The target is diacylglyceryl transferase.

Target sequence: MMRPGHMSLSETYLSSEEIHPIDIVETLAEHHAWEFDRITEDQIAMAVEGQWRTYSLTLAWSPADEMLRLLCTFEMEPPTHRMPELHDLLNRCNDLVWTGAFTYWGEQKLMSWRYGLLLSGGQSVNAEQIGQLIAEAVTASERFYPAFQMVAWAESPPAEAIKVAIAEAYGRA

Starting minibinder: MSDLSKEERIEKRDKLISKLVEKLQKFRRDTKGIKDSDERFELFKKFLKENRDDFQELKKLSNFDLN

A model of the two together, with the target as the first chain:
Amino acid sequence: MMRPGHMSLSETYLSSEEIHPIDIVETLAEHHAWEFDRITEDQIAMAVEGQWRTYSLTLAWSPADEMLRLLCTFEMEPPTHRMPELHDLLNRCNDLVWTGAFTYWGEQKLMSWRYGLLLSGGQSVNAEQIGQLIAEAVTASERFYPAFQMVAWAESPPAEAIKVAIAEAYGRA
Amino acid sequence: MSDLSKEERIEKRDKLISKLVEKLQKFRRDTKGIKDSDERFELFKKFLKENRDDFQELKKLSNFDLN
């Protein structure tokens, strides 16, 4: 540390050594051997294999909002006449989760789970927290996936679809 | 007997749910080795179609109108 421009150069260098949240995500994806694509400095997309589906995850850092955004999606195109029942099902599923929420994106034909982690006030995030959030996205998607498809393709009523899906998931444990 | 009591409907519904849970567990086991996510989805749609009668009976027993 023998540079001219004394304290401000050291602080700038130390600040540039802060671990970017998306760098942490990339390291986790490498550790888990997930297929990923670092789209920008602030955005990474990856595929995570579940028992029902391969899920598409996008994590994005928003510097302006100081927020790490997580998006987990899978393709789904229900018959149009089932959409009211799917909306009812989504409300019921969202009542059972504390982390994230499901929304169906009709234009994109995607079921989505979204979560925003606010890191304002100088807060940081670590690998364990990010890993748990990714796990929650996949676990929630896996928990309710059969219910989504039962309502869409089997005309199952929403409440009973949830009961079947949850009972099946716990029977695996 | 043309109509079931409320309690008989609930019991029949619960038995049907248990049956569907077992069928879904079997489907999961039978497709565990399939790695192609789109192939698993198409098989799941086929499973749902093949079990449509059970799902239609479940819909009938679930009574959207409790009046």

Every structure and effect described here is a computed prediction, and none rests on a binding measurement.

## Mutant 1: Phe41→His

Phe41, on the binder's second helix, lies against target Arg53 and Gln149. Histidine here brings a predicted gain, and this mutant becomes the template. His41 still touches Arg53 and adds a hydrogen bond to target Tyr145, while binder Leu24, Leu48 and Lys49 pick up packing contacts. A ring that can hydrogen bond probably suits these polar surroundings better.

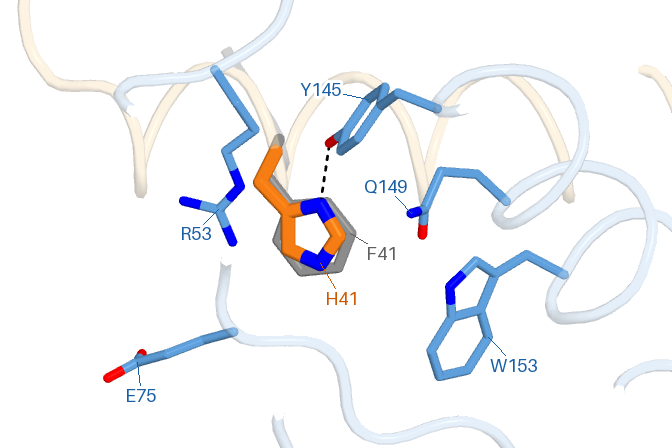
Phe41→His near target Arg53, Tyr145 and Gln149, with the old side chain gray, the new one orange and target residues blue. Dashes in these pictures mark polar contacts in a single prediction; only those that persist from model to model count as bonds in the text.

## Mutant 2: Arg28→Ser

Arg28, on the binder's first helix, forms a salt bridge with target Glu168, hydrogen bonds to Gln51 and rests on Trp52. The predicted loss is large. Serine keeps only the Trp52 contact, presumably being too short to reach the polar partners.

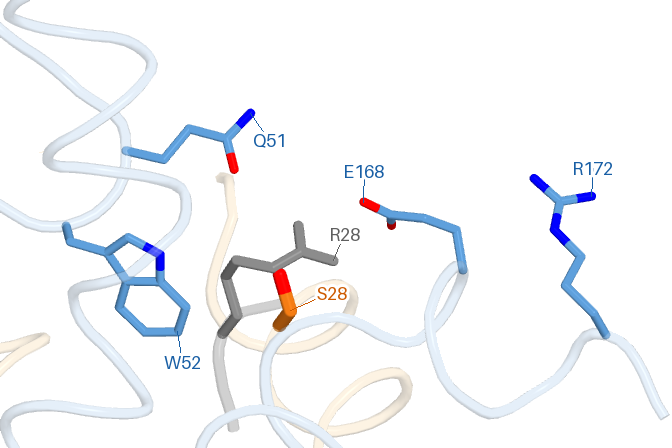
Arg28→Ser beside target Gln51, Trp52 and Glu168.

## Mutant 3: Asp38→Gln + His41→Phe

Binder Asp38 pairs with the charge of target Arg53, and His41 touches that arginine and bonds to Tyr145. Together the mutations give a predicted loss. Gln38 reduces the salt bridge to a hydrogen bond, and the restored phenylalanine gives up the Tyr145 bond. The reversion alone could account for this, leaving glutamine's share uncertain.

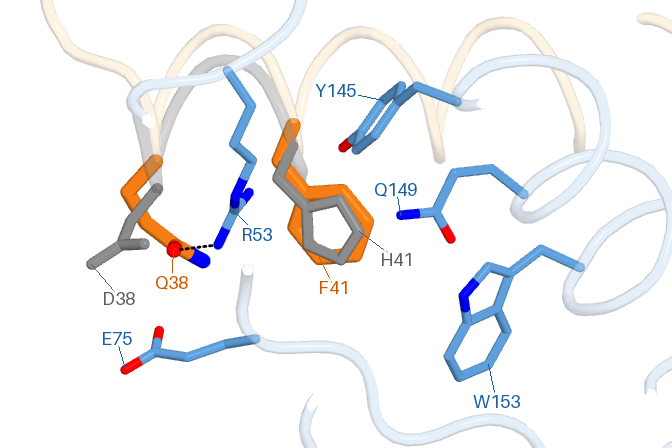
Asp38→Gln + His41→Phe with target Arg53, Glu75 and Tyr145.

## Mutant 4: Arg40→Lys

Binder Arg40, on the second helix, makes a salt bridge with target Glu49. With lysine the prediction is essentially unchanged, and the template stays. Lys40 leaves Glu49 for the target's Gln51 backbone and Trp52, contacts that may repay the lost bridge.

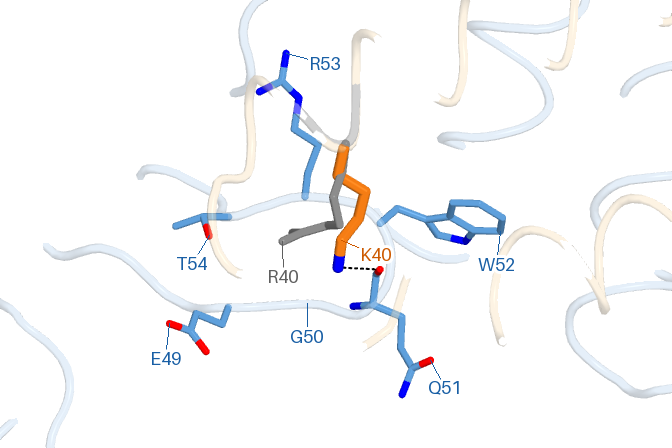
Arg40→Lys near target Glu49, Gln51 and Trp52.

## Mutant 5: Leu48→Lys + Lys59→Ile

On the binder's second helix, Leu48 nestles among target Gln149, Met150, Trp153 and Ala154, and Lys59 touches target Pro157. A large predicted loss follows. The binder cannot be placed reliably, so its new contacts are unknown. Putting a charge into Leu48's mostly hydrophobic site is the likelier cause, though neither mutation is isolated.

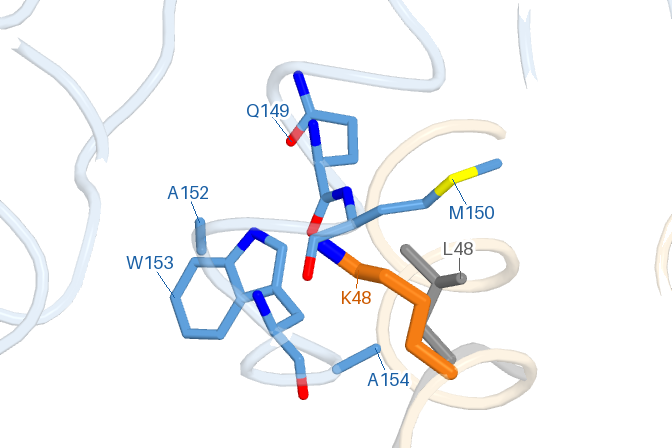
Leu48→Lys, overlaid on the template's pose, among target Gln149, Met150, Trp153 and Ala154.

## Mutant 6: Gln25→Tyr + Arg52→Leu

Binder Gln25 and Arg52 touch target Glu168 and Ala154, respectively. The pair is predicted to be neutral and is not kept. Tyr25 shifts to target Arg172 and Leu52 stays on Ala154, suggesting some latitude at both positions.

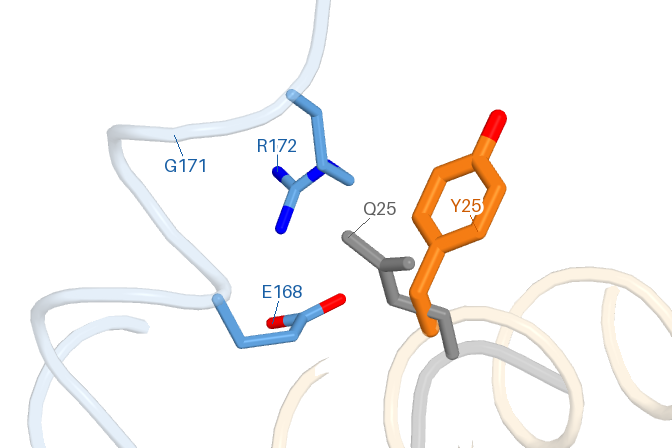
Gln25→Tyr beside target Glu168, Gly171 and Arg172.

## Mutant 7: Arg40→Tyr

An aromatic ring replaces the binder arginine paired with target Glu49. The result is a large predicted loss. Tyr40 only grazes target Trp52, and the binder's first helix loses contacts with Gln51, Trp52 and Met150. Unlike lysine, the rigid, uncharged ring seems to find no substitute for the salt bridge.

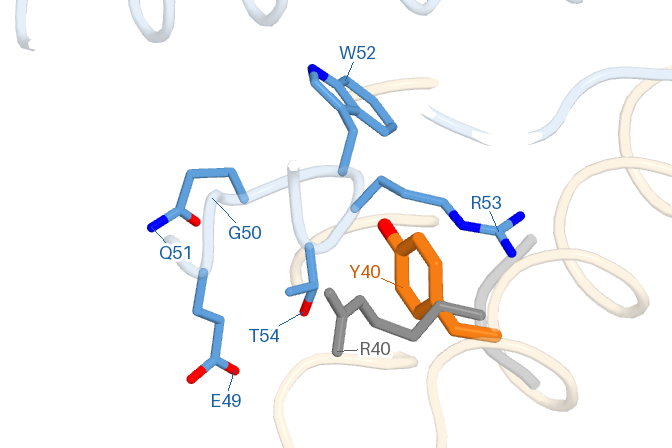
Arg40→Tyr near target Glu49 and Trp52.

## Mutant 8: Leu24→Tyr + Phe55→Arg

Binder Leu24 sits against target Trp52, Met150 and Glu168; from the other helix, Phe55 covers target Met150, Ala154 and Ser156. This mutant suffers a large predicted loss and has no dependable bound arrangement. Tyrosine may crowd its site, or arginine may bring charge onto a nonpolar surface, but the two cannot be separated.

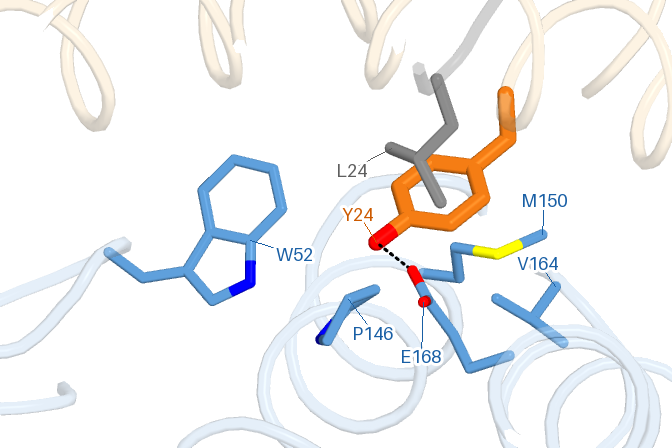
Leu24→Tyr among target Trp52, Pro146, Met150 and Glu168.

## Mutant 9: Phe44→His + Leu58→Glu

Binder Phe44 fills a site lined by target Trp52, Tyr145, Pro146 and Gln149, while Leu58 leans on target Glu160. The predicted loss is large, and the binder's placement becomes uncertain. Histidine could be too polar for its site, or Glu58 could repel Glu160.

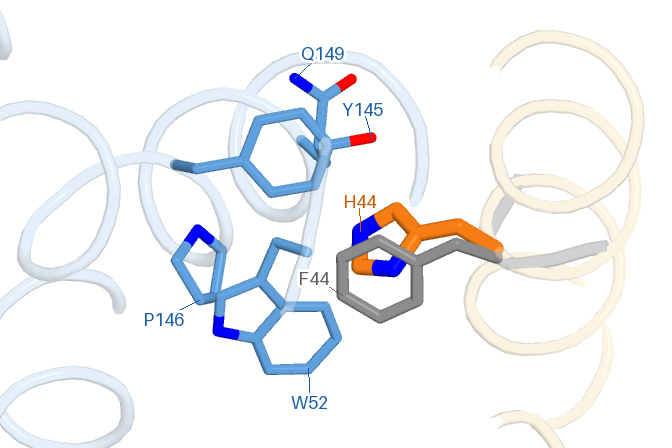
Phe44→His, overlaid on the template's pose, with target Trp52, Tyr145, Pro146 and Gln149.

## Mutant 10: Arg28→Asp

This mutation reverses the charge of the binder residue that engages target Gln51, Trp52 and Glu168. It causes a large predicted loss, and no trustworthy complex emerges. Aspartate probably combines serine's short reach with repulsion from Glu168.

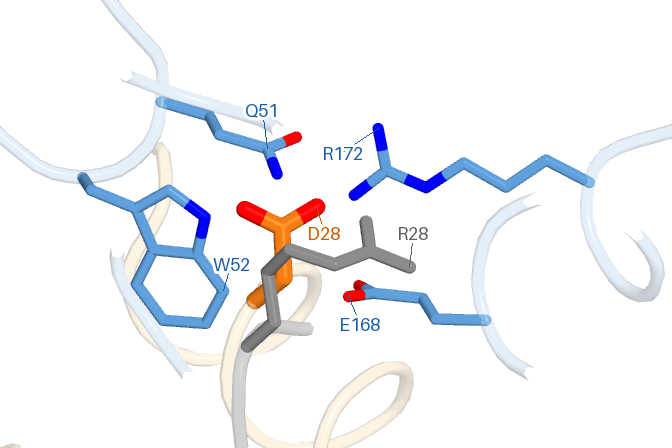
Arg28→Asp beside target Gln51, Trp52 and Glu168.

## Mutant 11: Phe44→His

Binder Phe44, which contacts target Trp52, Tyr145, Pro146 and Gln149, now changes alone. Neither gain nor loss is predicted, so the template stands. His44 retains all these partners except Pro146. This tolerance points to Leu58→Glu, alone or in combination, as the trouble in mutant 9.

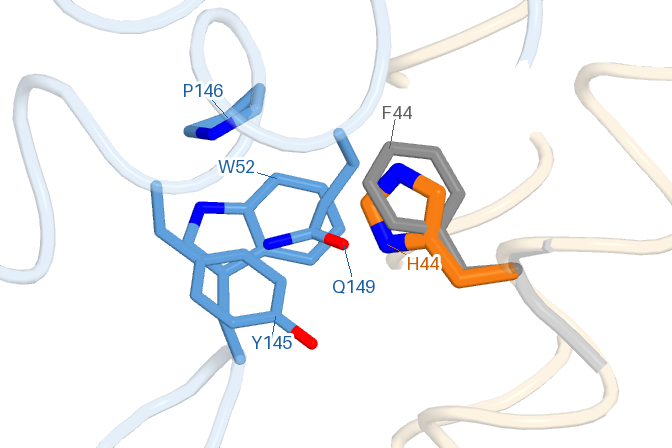
Phe44→His among target Trp52, Tyr145, Pro146 and Gln149.

## Mutant 12: Val21→Leu + Leu58→Tyr

Val21, on the binder's first helix, fits against target Val164, Ala167 and Glu168, and Leu58 meets target Glu160. Enlarging both yields a predicted loss. Tyr58 also reaches target Pro157, but Leu21 leaves Val164, and binder Gln25 and Ser62 lose packing. The extra bulk at either position may disturb a close fit.

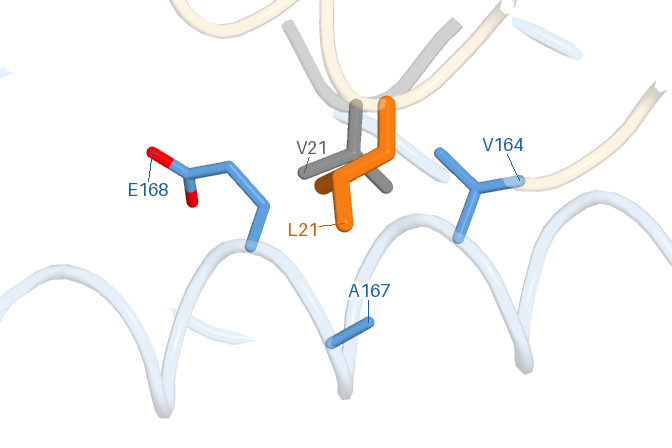
Val21→Leu against target Val164, Ala167 and Glu168.

## Mutant 13: Lys59→Phe

Binder Lys59 rests on target Pro157. Phenylalanine produces a predicted loss. It touches the same proline, so the contacts offer no explanation; losing a positive charge near target Glu155 is one possibility.

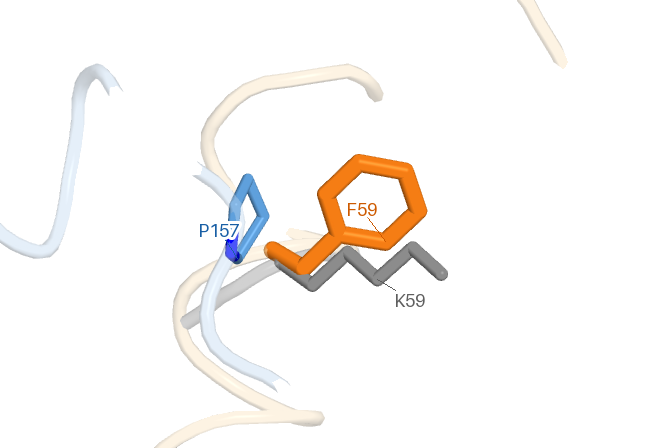
Lys59→Phe next to target Pro157.

## Mutant 14: Arg52→Lys + Ser62→Asp

Binder Arg52 touches target Ala154, and Ser62 hydrogen bonds to target Glu160. The prediction comes out about level, and neither mutation is adopted. Lys52 gains a salt bridge with target Glu155, whereas Asp62 loses the hydrogen bond and sets a like charge beside Glu160. These effects may cancel.

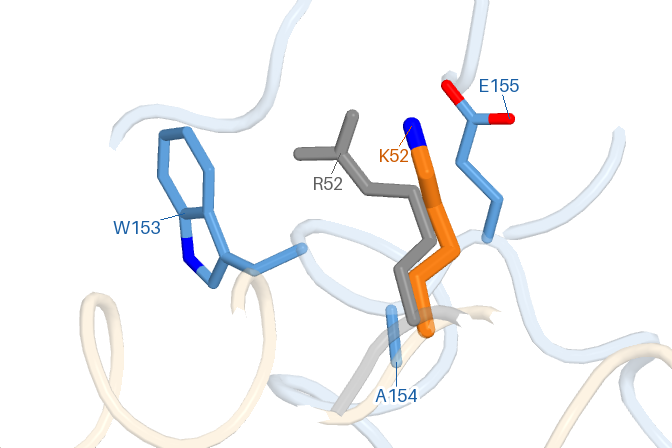
Arg52→Lys near target Trp153, Ala154 and Glu155.

## Mutant 15: Phe27→Ile + Lys59→Arg

Binder Phe27 and Lys59 lie on target Trp52 and Pro157, respectively. No appreciable change is predicted, and the template is retained. Both contacts survive, and Arg59 adds a salt bridge with target Glu155. Preserving each position's chemical character appears sufficient, with no net benefit from the added bridge.

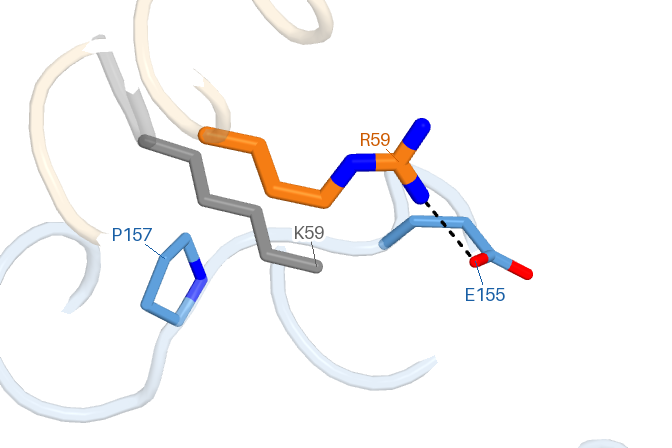
Lys59→Arg with target Glu155 and Pro157.

## Mutant 16: Arg40→Trp + Phe55→Val

Binder Arg40 pairs with target Glu49, and Phe55 spans target Met150, Ala154 and Ser156. Replacing both leads to a large predicted loss, with the binding geometry unresolved. Tryptophan may repeat tyrosine's problem at position 40, and valine may be too small to cover the phenylalanine's patch.

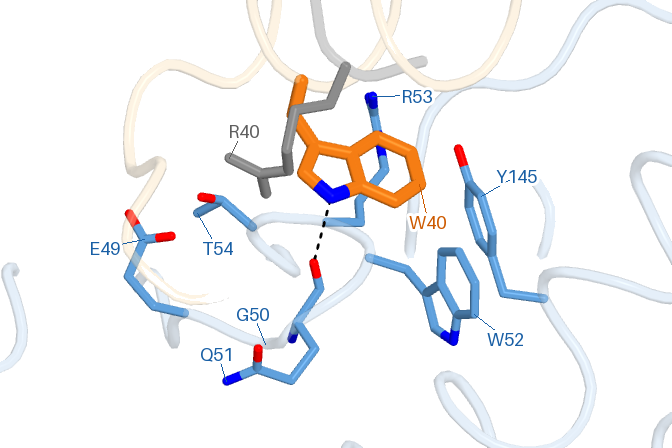
Arg40→Trp near target Glu49, Trp52 and Tyr145.

## Mutant 17: Arg28→Trp

A large ring takes over from the binder arginine that contacts target Gln51, Trp52 and Glu168. There is a predicted loss, milder than with serine or aspartate. Trp28 lies against target Gln51, Trp52 and Arg172, but the salt bridges to Glu168 and, from binder Arg40, to Glu49 disappear. Broad packing seems to compensate only partly.

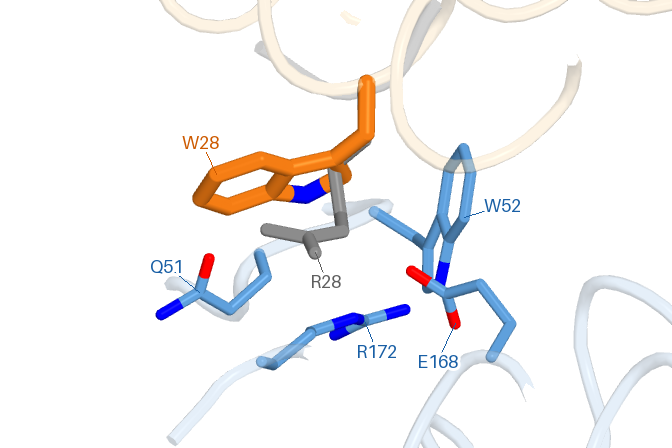
Arg28→Trp among target Gln51, Trp52, Glu168 and Arg172.

## Mutant 18: Arg28→Gln + Lys59→Val

Two positive binder residues change: Arg28, which bridges to target Glu168 and meets Gln51 and Trp52, and Lys59, beside target Pro157. The mutant shows a large predicted loss. Gln28 keeps only Trp52, Val59 stays on Pro157, and binder Arg52 gains a bridge to target Glu155. The resemblance to Ser28 implicates position 28, although Val59 may contribute.

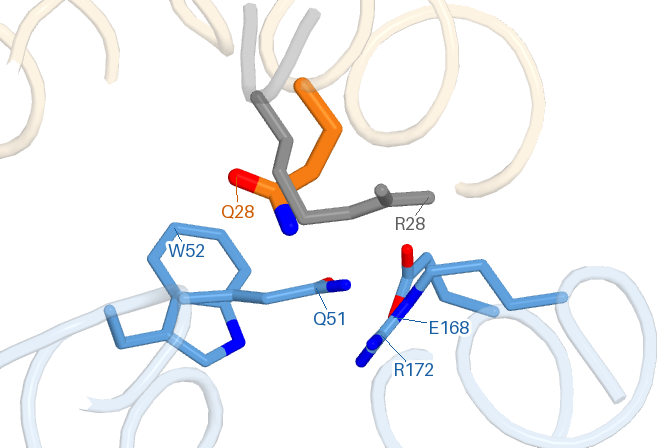
Arg28→Gln beside target Gln51, Trp52 and Glu168.

## Mutant 19: Phe44→Met + Ser62→Val

Binder Phe44 sits among target Trp52, Tyr145, Pro146 and Gln149, and Ser62 hydrogen bonds to target Glu160. The pair delivers a predicted gain and is carried forward. Met44 keeps the ring's partners, Val62 trades the hydrogen bond for packing across target Pro157 and Glu160, and binder Arg13 gains a salt bridge with Glu160. Methionine's flexibility or valine's nonpolar surface may help, but neither is tested alone.

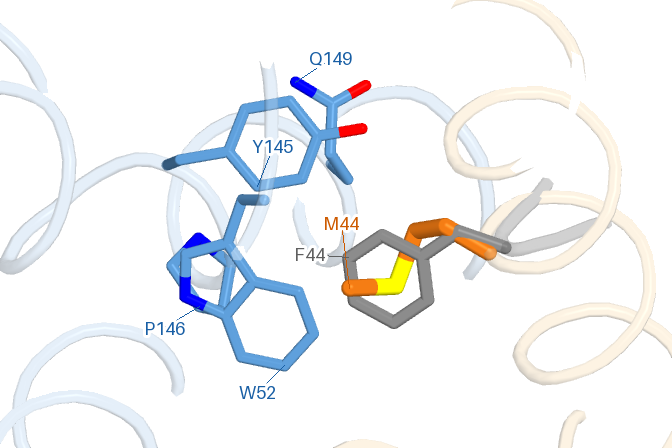
Phe44→Met among target Trp52, Tyr145, Pro146 and Gln149.

## What the predictions favor

Mutant 19 is the best design overall. It carries Phe41→His + Phe44→Met + Ser62→Val, a large predicted gain over the start.

Final sequence: MSDLSKEERIEKRDKLISKLVEKLQKFRRDTKGIKDSDERHELMKKFLKENRDDFQELKKLVNFDLN

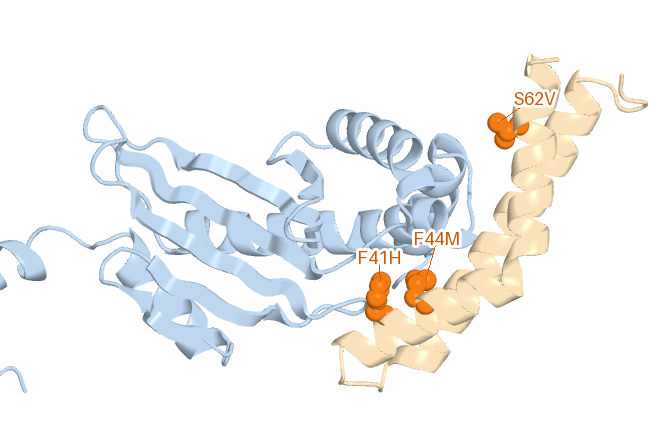
The final complex, with the target pale blue, the binder pale orange and the side chains that differ from the start as orange spheres.

The predictions favor two helices that lay nonpolar side chains across target Trp52, Pro146, Met150, Ala154 and Val164. Binder Val21, Leu24, Leu48 and Phe55 appear to carry this packing, though each is changed only alongside another mutation. Binder position 44 accepts phenylalanine or histidine, and the best design pairs methionine there with valine at 62.

Around this core, the clearest preference is for binder Arg28, which reaches both target Trp52 and Glu168; every replacement tried fares worse. Binder position 40 favors a long, positive side chain, and position 41 a histidine that bonds to target Tyr145. Binder Asp38 is probably worth keeping opposite target Arg53, as is lysine or arginine at binder position 59, while positions 25, 27 and 52 look more forgiving.

The predictions argue against removing binder Arg28 and against aromatic rings at 40 or 59. With less certainty, the paired mutants also warn against charge at 48 or 55, a small residue at 55, extra bulk at 21, 24 or 58, and an acid at 58 facing target Glu160.